# Antibody edits against a PTS sugar transporter subunit IIA

The target was subunit IIA of a PTS sugar transporter from a Lentisphaerota bacterium, possibly a single domain of that protein. The site was a surface of loops bordered by helices, mixing charged side chains with hydrophobic patches. The binder was an antibody Fv of 221 residues.

Target sequence: MNLKKSLTIETISLDLKGAAKDEILVEMVDLLMASGHIRDRDAVLRAIVEREKRMSTGMQNGIAIPHGKTDSVDCLVAALGIKRTGVDFGALDGLPSTIFVMTVSPDSRTGPYIQFLAAISRPLNDATIRTKILAATSREEVLQLLTS

Starting heavy and light chains: VH: EVQLQQSGPELVQPGASVKISCKTSGYTFTSLFMHWVKQSHGKSLEWIGGIRVRDGKTSYKQSFKDKATLTVDKSSSTAYMELNSLTSEDSAVYYCATWGGHYWGQGTLVTVSA VL: DILLTQSPAILSVSPGERVSFSCRASQSVEAYFHWFQQRINGSPRLLIEYASVLQSGIPSRFSGSGSGTDFTLTINSVESEDIADYYCQQFYSLPLTFGSGTKLEIK

Backbone model:
Amino acid sequence: MNLKKSLTIETISLDLKGAAKDEILVEMVDLLMASGHIRDRDAVLRAIVEREKRMSTGMQNGIAIPHGKTDSVDCLVAALGIKRTGVDFGALDGLPSTIFVMTVSPDSRTGPYIQFLAAISRPLNDATIRTKILAATSREEVLQLLTS
Amino acid sequence: EVQLQQSGPELVQPGASVKISCKTSGYTFTSLFMHWVKQSHGKSLEWIGGIRVRDGKTSYKQSFKDKATLTVDKSSSTAYMELNSLTSEDSAVYYCATWGGHYWGQGTLVTVSA
Amino acid sequence: DILLTQSPAILSVSPGERVSFSCRASQSVEAYFHWFQQRINGSPRLLIEYASVLQSGIPSRFSGSGSGTDFTLTINSVESEDIADYYCQQFYSLPLTFGSGTKLEIK
């Protein structure tokens, strides 16, 4: 899976402004809109919010992976955002989340999401890479850390 | 602007209890992890414990587990720490702070005297 | 518990000098590491988050470096307003811990 097909500097934010889970979800959907591949923003937001209500996507090590499916896209679209102050996302380890990777994919396809998740998990499970992402000063730096 | 406003100084007798408040404004209270820190005169900072505001889940440093009780009141956006069975060793300034220390209260001086 | 060892306990310098504060963790904390300034009668103030990220509103003469176990805070040209105690903190694991502090003095 080539991460650069789904995640570009336009959909990376170094400094999310939201102070709460719902604000982070909205801000991340708006970040996804910078991809130019989303036909209906409100459909994407509904899909993300409804999925998150079923089970929180807050993982371990400060990572959250909010995601959803909608036919408002023809392919998988991804965004990454950083909130260094942390937000309660109901994470498995009970700690705040600081790195958010949001995806949206078409209803008819599950393979691209699974492939994207596998590709992004490798760098995000690496403590050195997480450390460098949290300290990054440019979006290009973040993308290089995820794809190198 | 985010503010953490703590209750005023306390002068208390040994064996008593005190409850310190930390009122937040300018941030979504229910999304916070609130931490409490002790600073004795001339000494370093010591973490007491933390509380996840959304559901009230607490964690404590072992040495404070029987000393401090952390609670929240969501309706008033206020976190509380109660210290019990006070001794002279509990005399200190006590701070509330958000996780990561981005915002701190002004501190509450507790003086325990006979 | 992760022990943070700060050195030296006191730094006495002249205005305009470059000064460095050292903090060593007893085990890796990755970059879950902060530096705080505390002026007399003040609350701690976050200077550097995640070992190297300068907080908004903090003068650019402050910088942080390091990861894992060895961390450095640097002031490249000390000013009189920098007189304070400086603390390191790890938030990698509970319990959260602080260093014992380094006092900066102007001679």

Residues are numbered sequentially along each chain, not by an antibody numbering scheme. All structures and binding effects described here were computed, not measured. Each step applied an edit to the best design so far and was judged against that design.

## CDR-H1 and CDR-L2

The first step, heavy-chain S31Q in CDR-H1, made predicted binding much weaker. The serine had rested against target A20, whereas the glutamine variant could not be placed reliably on the target. Glutamine is considerably longer and may have lacked room so close to the target loop.

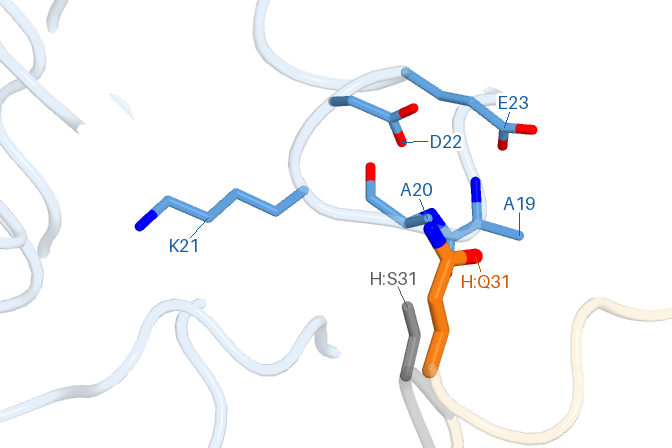
Heavy-chain S31Q, laid onto the earlier design's pose near target A19, A20 and E23, with the old side chain gray, the new one orange and target residues blue. In every panel, a dashed line is a polar contact in that particular model; some don't hold up in repeat predictions, and the text doesn't count them.

With light-chain Q55A in CDR-L2, computed binding went down. The glutamine had made no consistent contact with the target, yet shortening it left the binding geometry uncertain. The contacts did not explain this result.

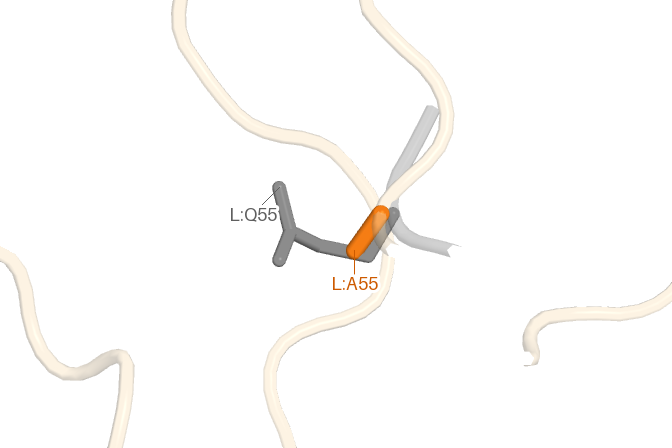
Light-chain Q55A, with no target residue near enough to be drawn.

Light-chain V53I, in the same loop, gave a poorer predicted binder. Valine had lain against A135 in a target helix, and no dependable complex emerged with isoleucine. Both are hydrophobic and β-branched, so the extra carbon may have been too much for the fit.

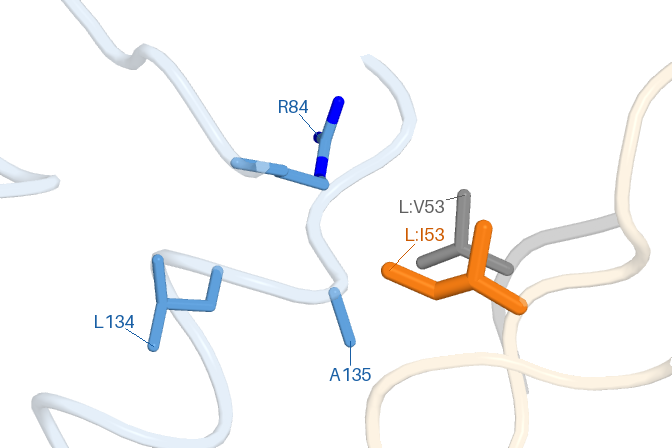
Light-chain V53I beside target R84, L134 and A135.

## The heavy chain at target T85 and D88

Heavy-chain H102T, in CDR-H3, sent computed binding down sharply. The histidine had leaned on target T85, while the threonine variant had no clear position on the target. A short, branched side chain probably could not cover T85 as the flat imidazole ring had.

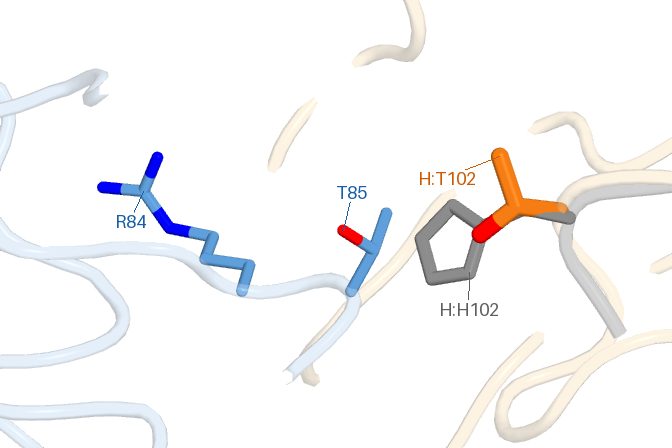
Heavy-chain H102T near target R84 and T85.

Predicted binding was also much weaker with heavy-chain H102S. Again, the histidine's contact with target T85 gave way to an unresolved complex. Serine and threonine both kept the ability to form hydrogen bonds, which suggested that the ring's reach or shape mattered more than polarity alone.

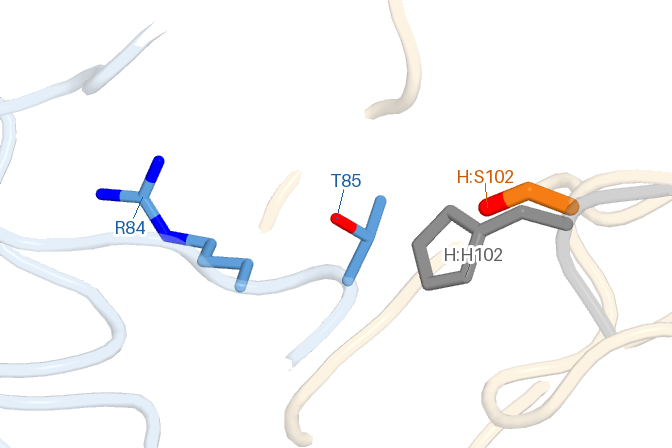
Heavy-chain H102S, laid onto the earlier design's pose near target R84 and T85.

The next step, heavy-chain R52Y in CDR-H2, produced a far poorer predicted binder. Arginine had lain against target D88, and the tyrosine variant found no convincing fit. Although R52 had formed no salt bridge, its flexible, positive side chain likely suited that acidic neighbor better than a rigid, neutral ring.

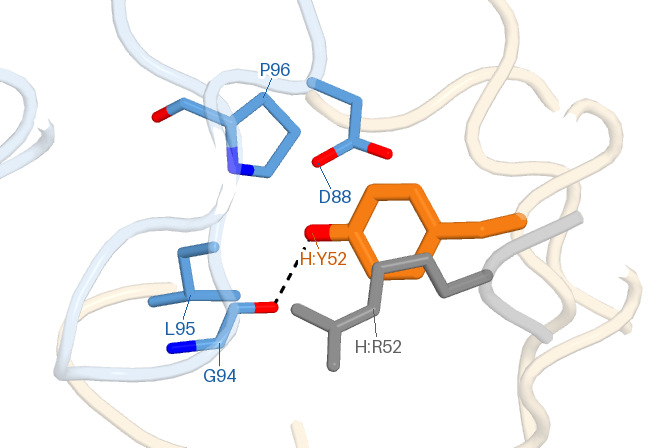
Heavy-chain R52Y near target D88, G94, L95 and P96.

## The light-chain loops

Light-chain P95S, in CDR-L3, made predicted binding stronger. Neither proline nor serine kept up contact with the target, but the adjacent light-chain L94 now met target L95, and heavy-chain Y27 gained a hydrogen bond to target T85. Removing proline's backbone constraint may have let the loop settle so that the leucines could touch. The edit was carried forward.

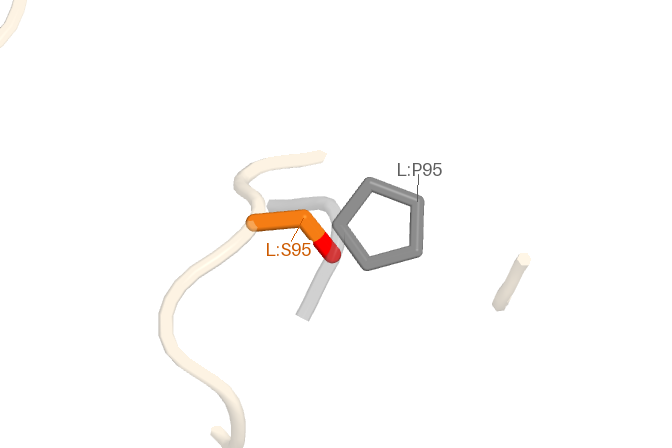
Light-chain P95S, with no target residue within drawing range.

Computed binding went down with light-chain Y32F in CDR-L1. The tyrosine had only grazed target N61, G62, T98 and L134, and phenylalanine held no lasting contact. The edit removed just the hydroxyl, so that polar tip may have helped the ring reach this partly polar patch.

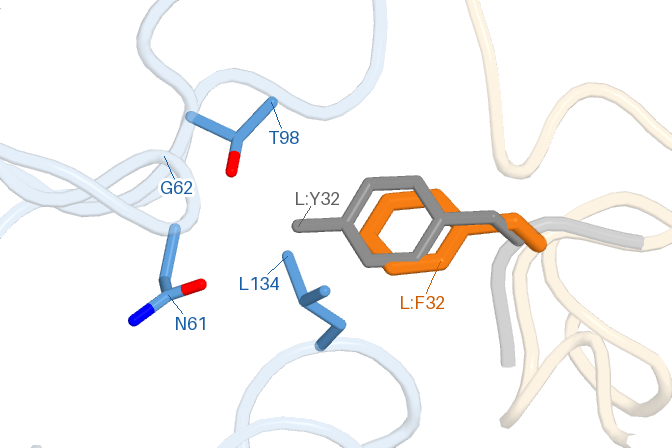
Light-chain Y32F near target N61, G62, T98 and L134.

Light-chain Y50E, in CDR-L2, was a far poorer predicted binder. Tyrosine had hydrogen-bonded to the backbone of target R84 and nestled against both R84 and L134. With glutamate, the model could not settle on a complex. An acid might seem a good partner for arginine, but it probably could not replace the ring's broad surface, and its charge would sit poorly beside leucine.

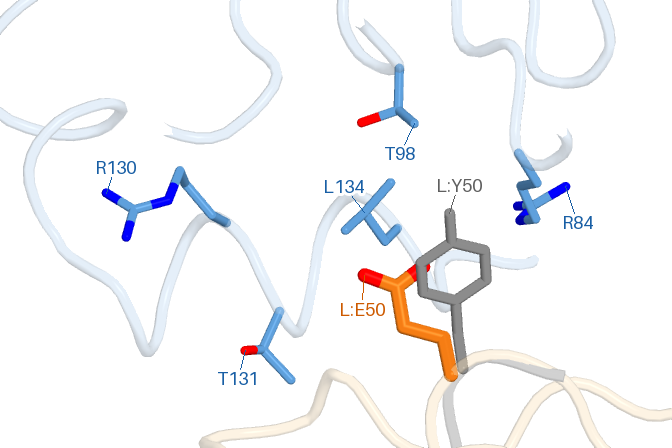
Light-chain Y50E, laid onto the earlier design's pose near target R84, R130 and L134.

## Around target D88 and R130

Heavy-chain R54K, in CDR-H2, made predicted binding much weaker. The arginine had pressed against target D88 and formed a salt bridge with it, while the lysine variant had no trustworthy placement. Since the charge was preserved, arginine's longer reach and flat guanidinium group, well matched to a carboxylate, were the likely difference.

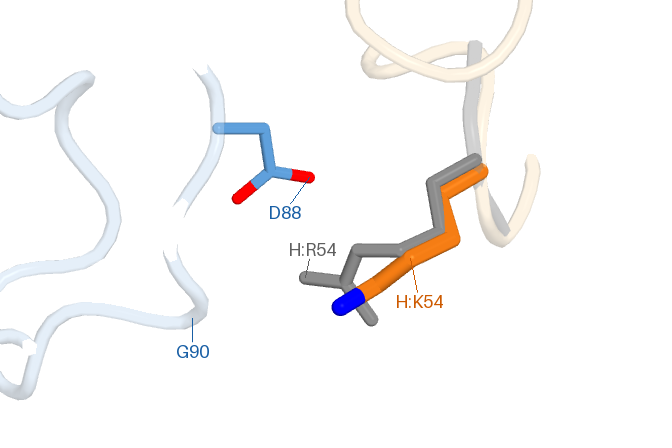
Heavy-chain R54K near target D88 and G90.

With heavy-chain S31G, computed binding went up substantially. In the best design so far, the serine touched target A20 and made a backbone-to-backbone hydrogen bond with target D88. Glycine gave up the A20 contact but kept that bond, and heavy-chain T28 gained a hydrogen bond to target E23. Together with the glutamine result, this suggested a tight spot where the backbone did the useful work and a side chain got in the way. The glycine was kept alongside light-chain P95S.

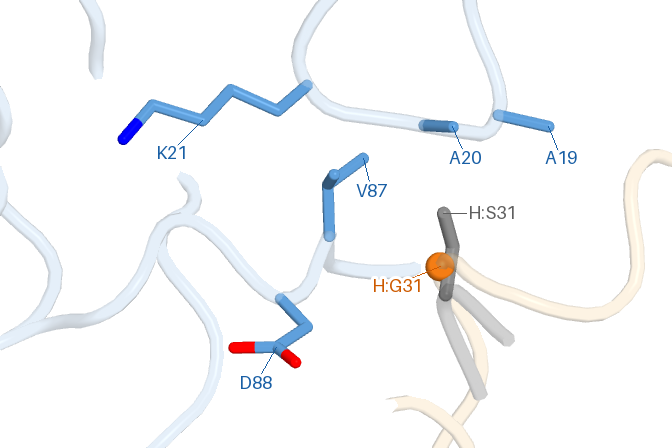
Heavy-chain S31G near target A19, A20, V87 and D88.

Light-chain E30R, in CDR-L1, yielded a much poorer predicted binder. Glutamate had touched target A127 and formed a salt bridge with target R130. Arginine still touched A127 and added a hydrogen bond to target N61, but it brought a positive charge close to R130. Heavy-chain Y27 also lost a hydrogen bond it had been making to target K83. Exchanging attraction for repulsion likely outweighed the new bond.

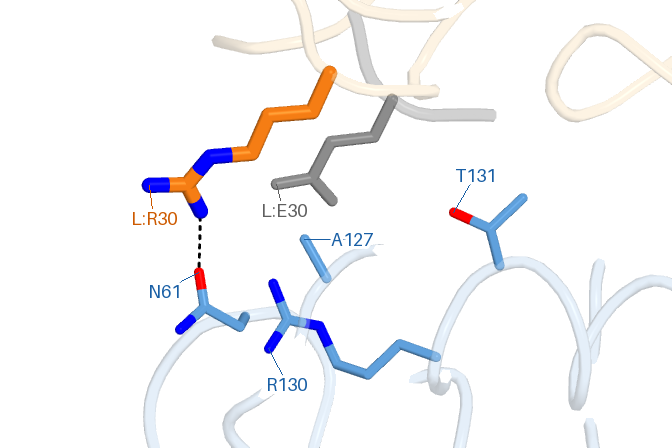
Light-chain E30R near target N61, A127, R130 and T131.

## Around target K83 to T85, and L95

Light-chain Y50E was tried again, now with heavy-chain G31 present, and computed binding went down steeply. The tyrosine had still been bonded to the backbone of target R84 and in contact with R84 and L134, and the glutamate variant again lacked a credible bound arrangement. The dependence on this tyrosine thus appeared to hold in both backgrounds.

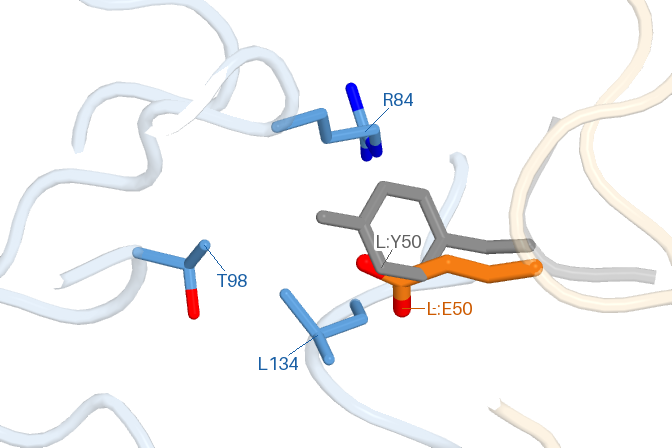
Light-chain Y50E, laid onto the earlier design's pose near target R84, T98 and L134.

Heavy-chain V53P, in CDR-H2, left predicted binding about the same. Neither residue engaged the target consistently. Elsewhere, heavy-chain L32 came into contact with target A19 and V87, while heavy-chain Y27 lost its hydrogen bond to target K83. These shifts may have offset each other, and the valine stayed.

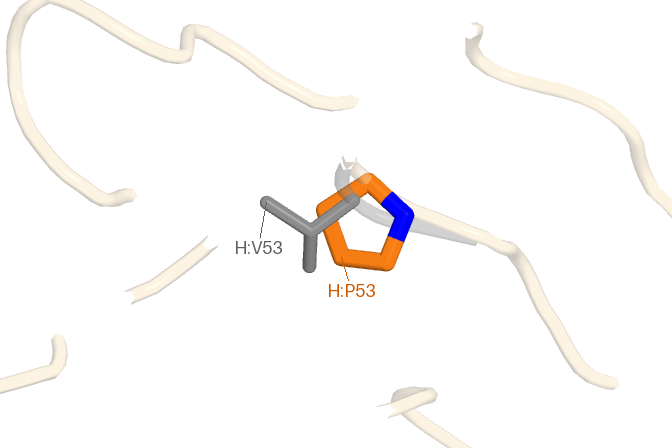
Heavy-chain V53P, with no target residue close enough to appear.

Computed binding was also essentially unchanged by heavy-chain Y27W in CDR-H1. Tyrosine had lain on target A19 and hydrogen-bonded to target K83 and T85. Tryptophan lost those bonds but rested against A19, K83 and T85, so its larger ring may have made up for the missing hydroxyl. The best design so far kept its tyrosine.

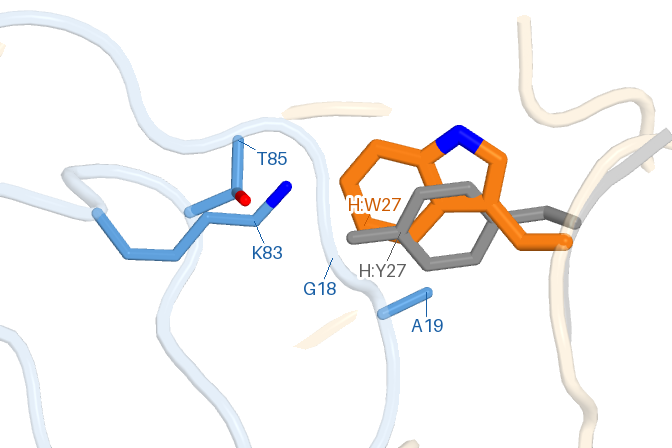
Heavy-chain Y27W near target G18, A19, K83 and T85.

Light-chain Y92H, in CDR-L3, gave a better predicted binder. Tyrosine and the smaller histidine each only brushed target L95, so the contacts offered no explanation for the gain. The edit was retained.

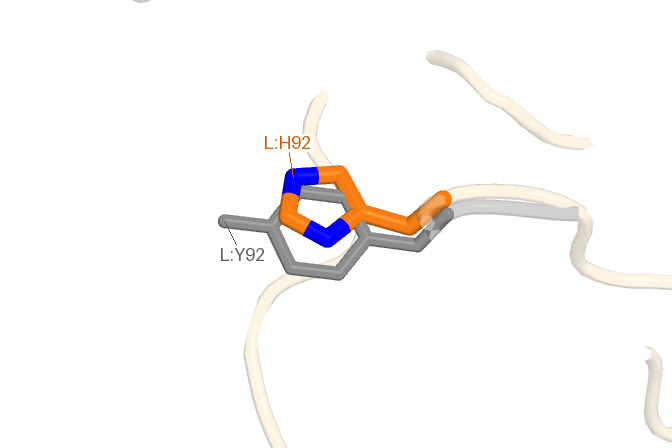
Light-chain Y92H, with no target residue near enough to be shown.

## The whole interface

The best design overall combined heavy-chain S31G with light-chain P95S and Y92H. Its predicted binding was far stronger than that of the starting design, and its interface was modelled with confidence.

Final heavy and light chains: VH: EVQLQQSGPELVQPGASVKISCKTSGYTFTGLFMHWVKQSHGKSLEWIGGIRVRDGKTSYKQSFKDKATLTVDKSSSTAYMELNSLTSEDSAVYYCATWGGHYWGQGTLVTVSA VL: DILLTQSPAILSVSPGERVSFSCRASQSVEAYFHWFQQRINGSPRLLIEYASVLQSGIPSRFSGSGSGTDFTLTINSVESEDIADYYCQQFHSLSLTFGSGTKLEIK

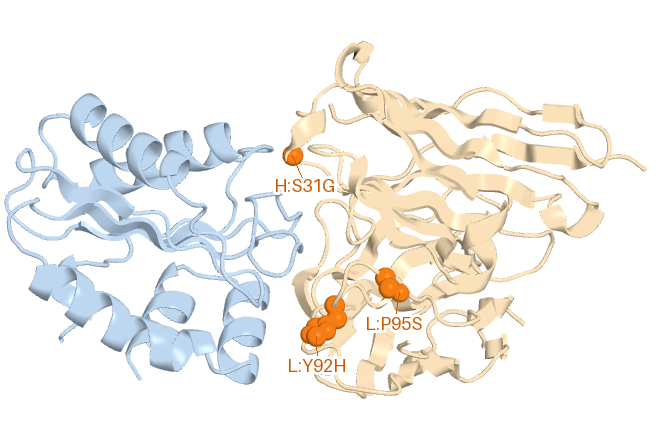
The whole final complex, with the target pale blue, the binder pale orange and the side chains that differ from the start as orange spheres.

## What the predictions favored at this site

The target loop from K83 to D88 was central to the modelled interface. At target D88, the predictions favored arginines at heavy-chain positions 52 and 54, and glycine at heavy-chain 31, bonding through its backbone. Rings suited the rest of this loop: light-chain Y50 at target R84 and L134, heavy-chain H102 at target T85, and tyrosine or tryptophan at heavy-chain 27. Heavy-chain F33 and W99 also covered this loop and target P96, though neither was varied.

Along the target helix, the predictions favored an acid at light-chain 30 facing R130, and valine at light-chain 53 against A135. At the edges, they preferred light-chain Y32 with its hydroxyl, Q55, H92 and S95, the serine perhaps helping light-chain L94 reach target L95.

The changes to avoid, by these predictions, were added bulk at heavy-chain 31 or light-chain 53, small polar residues at heavy-chain 102, glutamate at light-chain 50, tyrosine at heavy-chain 52, and a positive charge facing target R130. Even lysine at heavy-chain 54 was disfavored, suggesting that this target called for the right shape as well as the right charge.